A minibinder for a PRC-barrel protein from Oceanirhabdus

Our target was a PRC-barrel domain-containing protein from Oceanirhabdus, possibly just one domain of it: MYRKYDFMSMEIYNLKGKRLGTVNDICFNFSKNTVVGFTVESAIPFKKNGFIHKNDVIYFNDNMIAKDFGVIEGIPLKNILNMDVYNLDGHIVGIVSDVIIDKELRLVGLVLSGGLLKDIFQGRRIISVKRIILGEENIIYYGKERIMFRNLVHI

We began with this 68-residue minibinder: MKVADLLKKVLESYKKGKMKDPDQPDVAVEETKDLAKYVGPEEREEVLKIAEELEKVKEELEKEKKKQ

Here is the predicted structure of the unmutated complex.
């Protein structure tokens, strides 16, 4: 399972070994619950922005190998971070602080923060993306799954 | 605050064309209908009315796409 920090600032190279830039953000389709690509801080002179479609990613680990730039698509993670998440009772569950992405670049879950001290003592909540309604400023989560608490103090 | 109040805000934003994802109306109709199963009886009818209004917004957006 992958988190936002696994991709952010990842160096991107093409098949000929030329550096294309660094990953700037992750873009999603929330209707299909998938990554669609990555925005890129371009290394190419006089070109400030790029986008790598997920289908043009050949390999990623410490670095990314990709075919070429495409057209920007999807919703950047920066637009989802810090959104309030409400439950069926109208109570806040937390704010979006991270994502959970699988090996096939599917969006599986949202990591919710209750604040720094709560995160240290109680961990962070994880919700499935299958039972969410995405509003302009808020997310409604109506699942009944137990919230998984994780301690992330290793960073 | 009730979840129906939050859903009304979603509906109003969609009527104004303020969608983060162009396919959000399709998903929102289905998710709102599913959500109605999990709310109390006093709120369920209000939630189902919102789902009907979301469906009308979805249909209007589909008509606009076909005219282009």
């Amino acid at each position: 399972m992958y988190r936002k920090y696994d991709f952010m600032s990842m160096e991107i190279y093409n098949l000929k070994g030329k550096r294309l830039g660094t990953v700037n953000d992750i873009c999603f389709n929330f209707s299909k619950n998938t990554v669609v690509g990555f925005t890129v801080e371009s290394a190419i002179p006089f070109k400030k922005n790029g986008f790598i479609h997920k289908n043009d990613v050949i390999y990623f680990n410490d670095n990314m190998i990709a075919k070429d730039f495409g057209v920007i698509e999807g919703i950047p993670l920066k637009n989802i971070l810090n959104m309030d998440v409400y439950n069926l009772d109208g109570h806040i569950v937390g704010i979006v602080s991270d994502v959970i992405i699988d090996k096939e670049l599917r969006l599986v879950g949202l990591v919710l923060s209750g604040g720094l001290l709560k995160d240290i003592f109680q961990g962070r909540r994880i919700i499935s993306v299958k039972r969410i309604i995405l509003g302009e400023e808020n997310i409604i989560y109506y699942g009944k799954e137990r919230i998984m608490f994780r301690n992330l103090v290793h960073i | 605050m009730k979840v129906a109040d939050l859903l009304k805000k979603v509906l109003e934003s969609y009527k104004k064309g303020k969608m983060k994802d162009p396919d959000q109306p399709d998903v929102a109709v289905e998710e709102t209908k599913d959500l109605a199963k999990y709310v109390g009886p006093e709120e369920r009818e209000e939630v189902l009315k919102i789902a009907e209004e979301l469906e009308k917004v979805k249909e209007e957006l589909e008509k606009e796409k076909k005219k282009q």

The site on the target included the strand residues Tyr86, Ile132, Ile133, Leu134 and Ile140, and loop residues such as Phe30, Ser31, Leu88, Arg131, Glu136 and Tyr142. Every structure and outcome here was computed, and nothing was measured. A script chose the mutations, and each step was compared with the best design so far, the incumbent. Mutations always refer to the binder, which at the start had no reliable pose on the target.

We first tried p.Ala28Val and p.Glu31Asn, both in helix 2, and the incumbent was matched in predicted binding. A pose did emerge. Asn31 hydrogen-bonded to the target's Ile132 backbone and to Tyr142, and lay against Ile133 and Tyr142, while Val28 grazed Ile133. Those contacts did not explain the tie, and the starting design stayed.

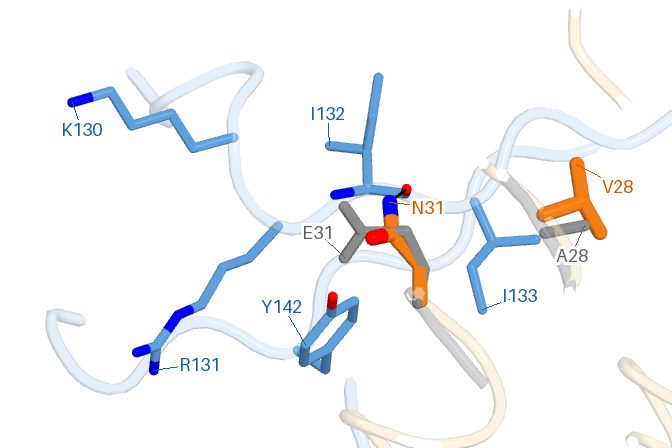
The sites of p.Glu31Asn and p.Ala28Val near target Ile132, Ile133 and Tyr142, with old side chains gray, new ones orange and target residues blue. The close-ups each come from a single predicted structure, whose polar contacts are dashed; some don't hold up in repeat predictions, and the text doesn't count them.

Step two made p.Met1Ala at the amino terminus and p.Val27Thr in helix 2. Versus the incumbent, it was predicted to bind about equally well. Shortening one side chain and adding a hydroxyl to the other left the binder still unplaced, and neither was kept.

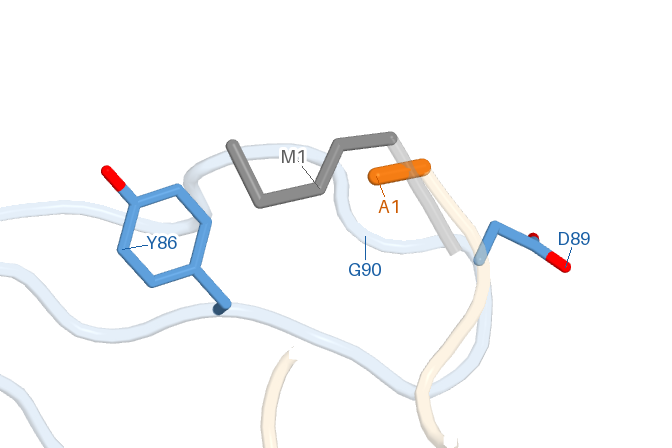
The site of p.Met1Ala, with target Tyr86, Asp89 and Gly90.

For p.Leu6Asp in helix 1 with p.Val27Ile in helix 2, the computed verdict was worse. Neither design had a trustworthy pose. Replacing leucine with a charged, poorer helix former may have unsettled helix 1, but no contacts could confirm that.

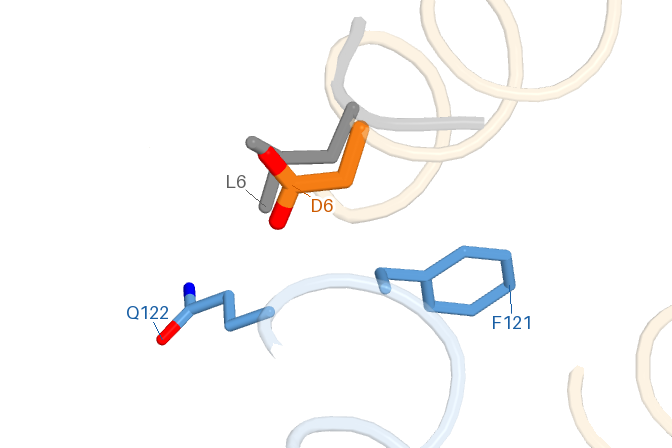
The site of p.Leu6Asp, with target Phe121 and Gln122 and the old binder laid onto the new pose.

With p.Leu7Ile in helix 1 and p.Lys20Arg in the following loop, the incumbent remained the better predicted binder. These conservative changes preserved hydrophobicity and charge, and with no settled pose the decline went unexplained.

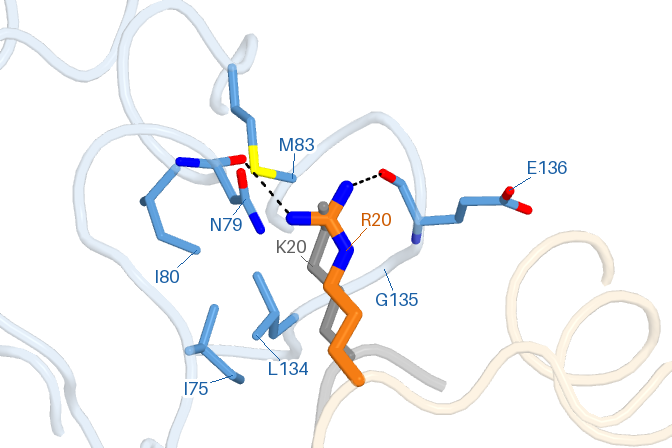
The site of p.Lys20Arg, with target Asn79, Ile80, Leu134 and Glu136.

Next came p.Ser13Leu in helix 1 and p.Glu31Val, predicted to bind worse than the incumbent. No dependable pose appeared. Valine could not offer the side-chain hydrogen bonds that asparagine had made at position 31, though Leu13 may also have mattered.

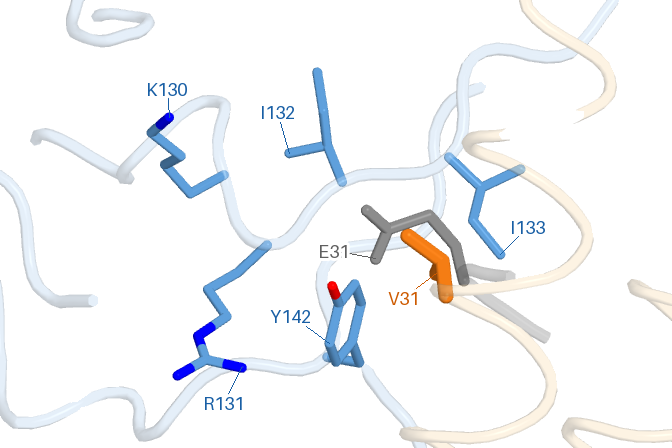
The site of p.Glu31Val, with target Ile132, Ile133 and Tyr142.

Step six, p.Asp21Lys in the loop and p.Asp23Leu in helix 2, came out worse in the prediction. Aspartates often stabilize the start of a helix, so losing them may have hurt locally, but the binder's placement remained uncertain.

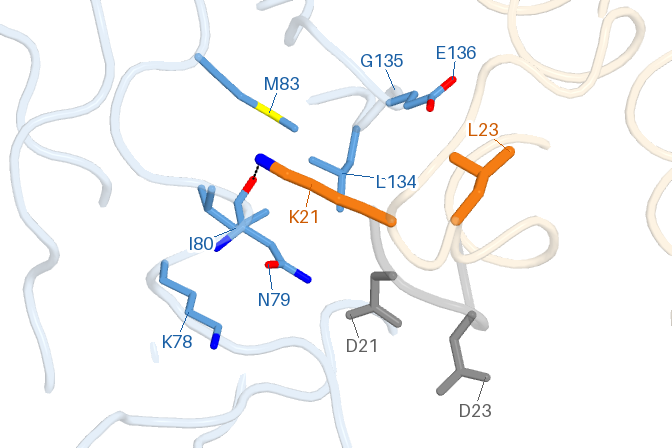
The sites of p.Asp21Lys and p.Asp23Leu, with target Lys78, Asn79 and Leu134 and the old binder laid onto the new pose.

When p.Lys18Glu in the loop joined p.Leu35Arg in helix 2, the incumbent kept its predicted advantage. One mutation reversed a charge and the other put a charge in place of a hydrocarbon. Without a credible pose, neither could be tied to a contact.

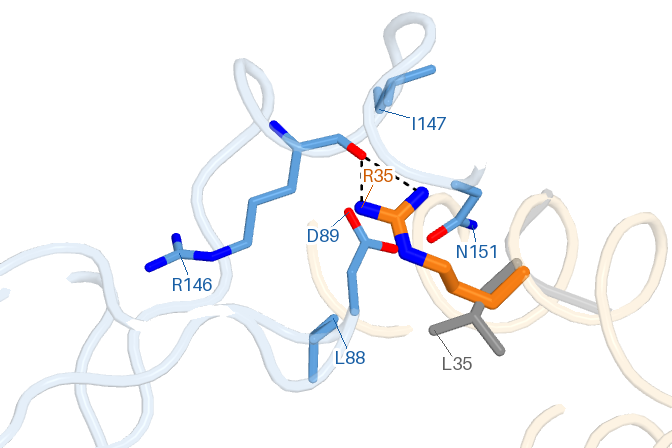
The site of p.Leu35Arg, with target Leu88, Asp89 and Arg146 and the old binder laid onto the new pose.

We then tried p.Met1Phe with p.Tyr38Leu, in helix 2. Against the incumbent, this was expected to bind worse. Position 38 gave up its ring and hydroxyl while the terminus gained a ring, and again there was no firm interface to interpret.

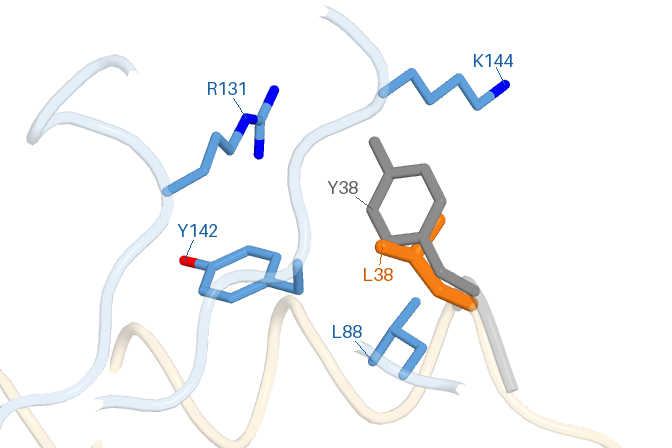
The site of p.Tyr38Leu, with target Leu88, Arg131, Tyr142 and Lys144.

Step nine paired p.Ser13Ala with p.Glu31Asn, and the computed result was better. The previously unplaced binder now had a pose. Asn31 again hydrogen-bonded to the target's Ile132 backbone and Tyr142, and rested on Ile133 and Tyr142. A short, neutral amide can both donate and accept hydrogen bonds, which plausibly suited an exposed strand backbone beside hydrophobic side chains. Ala13 only brushed target Glu136, but may have steadied helix 1. Since Asn31 had merely tied alongside Val28, the credit belonged to the pair, and both were carried forward.

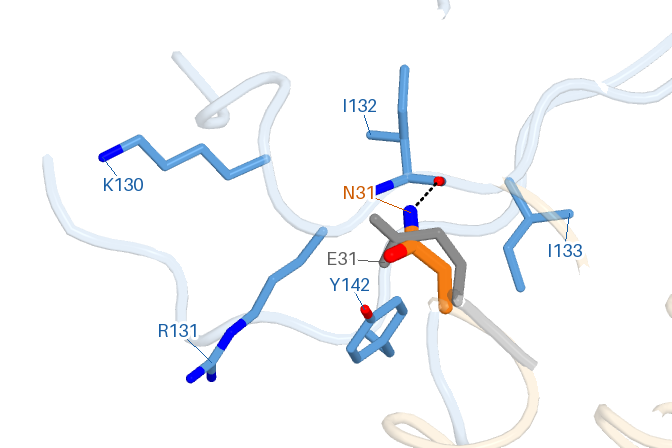
The site of p.Glu31Asn, with target Arg131, Ile132, Ile133 and Tyr142.

With p.Leu6Phe and p.Val27Thr, the new incumbent was by far the better predicted binder. Leu6 had nestled against target Tyr86 and Ile140, and Val27 against Ser31, but the variant had no reliable pose. Given the earlier aspartate, position 6 perhaps needed both leucine's size and its hydrophobicity, although neither substitution was tested alone.

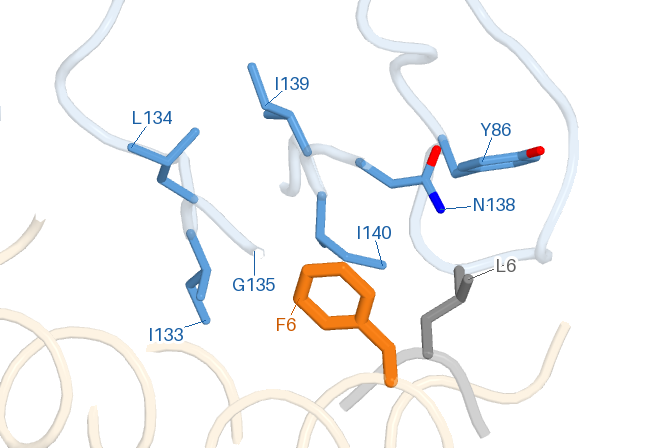
The site of p.Leu6Phe, with target Tyr86, Ile133 and Ile140.

Next were the helix 2 neighbors p.Asp34Val and p.Leu35Asn, predicted to bind far worse than the incumbent. Asp34 had touched and hydrogen-bonded to target Tyr142, while Leu35 covered Leu88 and Tyr142. The pose became uncertain, probably because valine could not supply that bond, asparagine made a poor hydrophobic partner, or both.

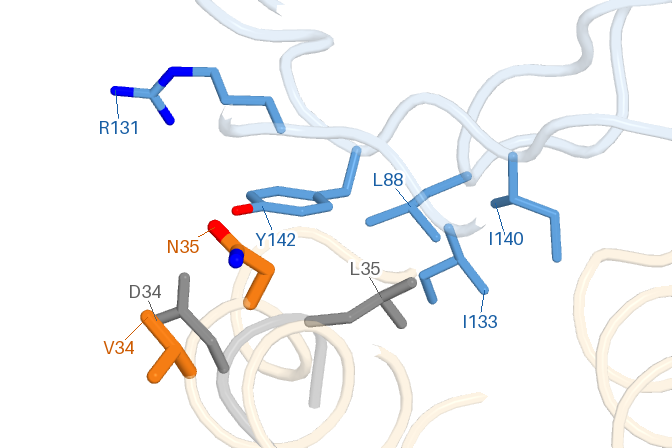
The sites of p.Leu35Asn and p.Asp34Val, with target Leu88, Ile140 and Tyr142.

For p.Asp21Asn with p.Ala28Val, the prediction read worse. Asp21 had hydrogen-bonded to target Ser31 and the Phe30 backbone. Asn21 instead bonded to Asn79 and leaned on Ile75 and Leu134, while position 28 still just grazed Ile133. The binder's Met19 reached target Glu136, but its Lys18 lost both packing and a salt bridge there, and its Tyr14 lost a hydrogen bond to the Leu134 backbone. The loop seemed to have shifted, and the incumbent stayed.

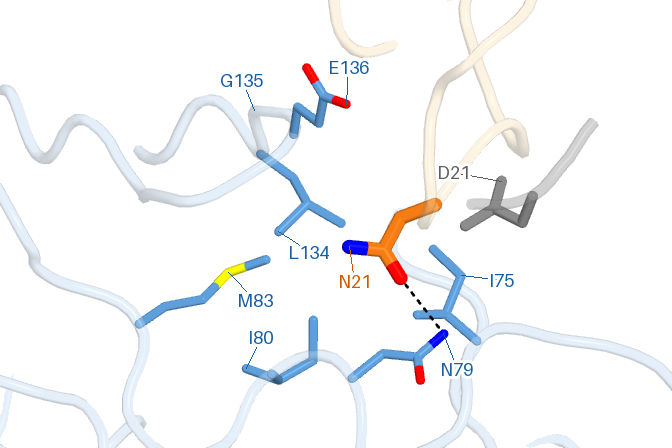
The site of p.Asp21Asn, with target Ile75, Asn79 and Leu134 and the old binder laid onto the new pose.

When p.Asp21Asn was combined with p.Val27Asn, the incumbent again led in predicted binding. Asp21's hydrogen bonds and Val27's contact with target Ser31 gave way to an uncertain pose. Every replacement of Asp21 had accompanied a decline, suggesting a role for its carboxylate, though each came with another mutation.

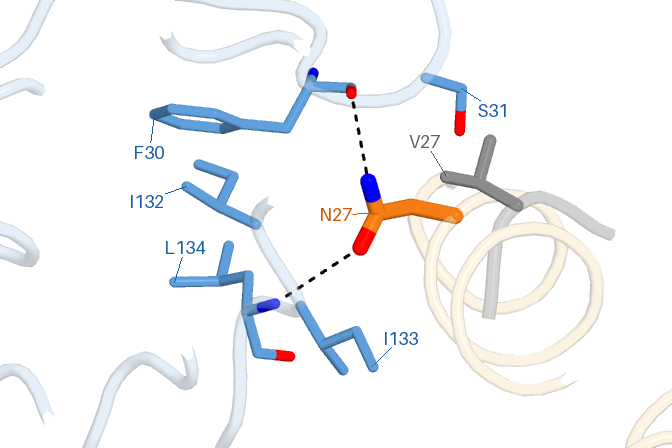
The site of p.Val27Asn, with target Phe30, Ser31 and Ile133.

Step fourteen made p.Pro25Ala in helix 2 and p.Lys66Ala in helix 3. Versus the incumbent, it was predicted to bind far better. Neither position touched the target steadily, before or after. Elsewhere, the binder's Met19 settled against target Gly135 and Glu136, and its Gln24 against Phe30. Its Tyr14 lost the bond to the Leu134 backbone, and its Lys20 left Ile80 and Leu134. Removing proline may have let helix 2 and the loop seat differently, but Ala66's share was unknown. Both mutations were carried forward.

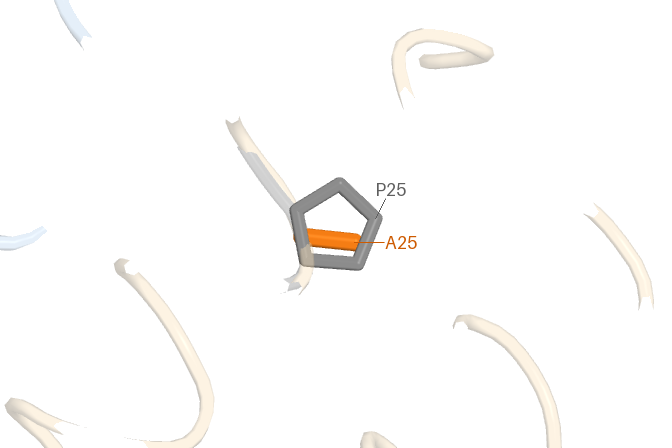
The site of p.Pro25Ala, with no target residue close enough to be drawn.

For p.Leu7Trp with p.Thr32Phe, in helix 2, the computed outcome was far worse. Leu7 had sat on target Ile133 and Ile140, and Thr32 had skimmed Ile133. With the larger rings, no convincing pose remained, suggesting too little room over those isoleucines or between the helices.

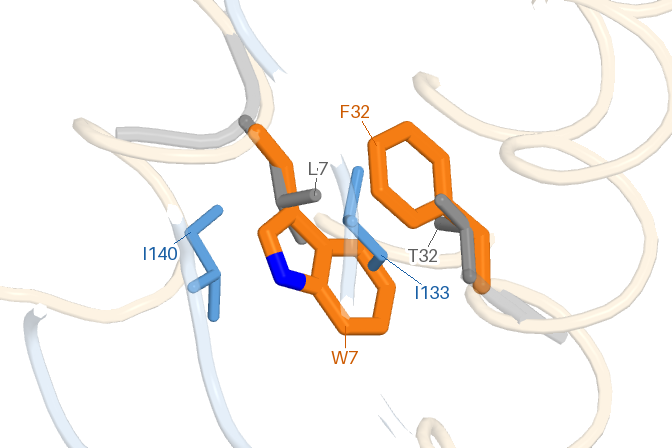
The sites of p.Leu7Trp and p.Thr32Phe, with target Ile133 and Ile140 and the variant laid onto the earlier design's pose.

With p.Asp23Gln and p.Asn31Leu, the incumbent stayed far ahead in predicted binding. Position 23 touched target Ser31 only lightly either way. Leu31 still lay on Ile133 and Tyr142, but the hydrogen bonds to Tyr142 and the Ile132 backbone vanished. The binder's Leu7 also left target Ile133, and its Tyr38 left Leu88. As with valine earlier, a hydrocarbon seemed a poor substitute for the amide, though Gln23 could have contributed.

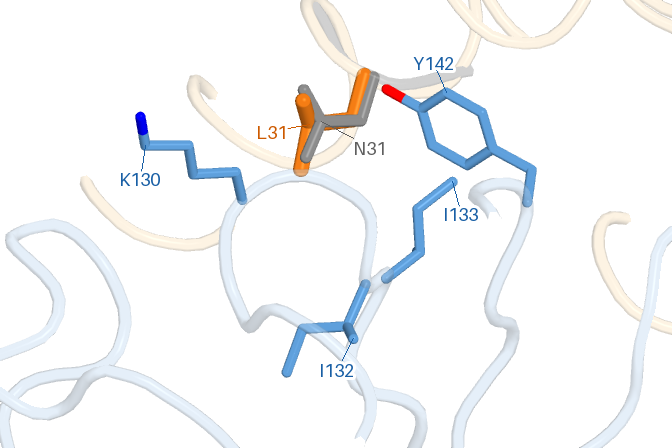
The site of p.Asn31Leu, with target Ile132, Ile133 and Tyr142.

The best design overall came from step fourteen and carried p.Ser13Ala, p.Pro25Ala, p.Glu31Asn and p.Lys66Ala. It had a confidently modelled interface and was predicted to bind far better than the start: MKVADLLKKVLEAYKKGKMKDPDQADVAVENTKDLAKYVGPEEREEVLKIAEELEKVKEELEKEKAKQ

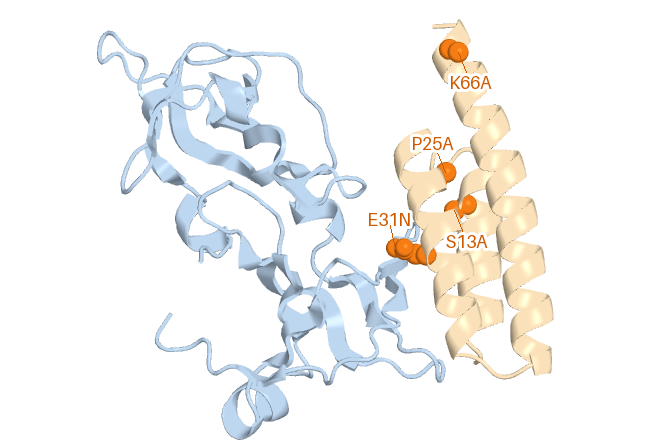
The final complex, with the target pale blue, the binder pale orange and side chains that differ from the start as orange spheres.

So what did this target want? The predictions favored modest aliphatic side chains on the binder's helix 1: Val3 on target Leu88, Leu6 on Tyr86 and Ile140, Leu7 on Ile133 and Ile140, and Val10 on Ile133. On helix 2 they favored an amide at 31, bonding to the target's Ile132 backbone and Tyr142, with Asp34 also bonding to that tyrosine. Leu35 and Tyr38 covered target Leu88 and Tyr142, and Tyr38 also touched Lys144 and hydrogen-bonded to Arg131. Around the edge, the binder's Lys18 formed a salt bridge with target Glu136, its Met19 lay on Gly135 and Glu136, and its Gln24 and Val27 met the loop bearing Phe30 and Ser31.

With the caveat that mutations always came in pairs, the predictions favored alanines at 13, 25 and 66 and keeping Asp21. They argued against bulky rings at 6, 7 and 32, purely hydrophobic side chains at 31 and 34, and polar or charged replacements for the leucines at 6 and 35.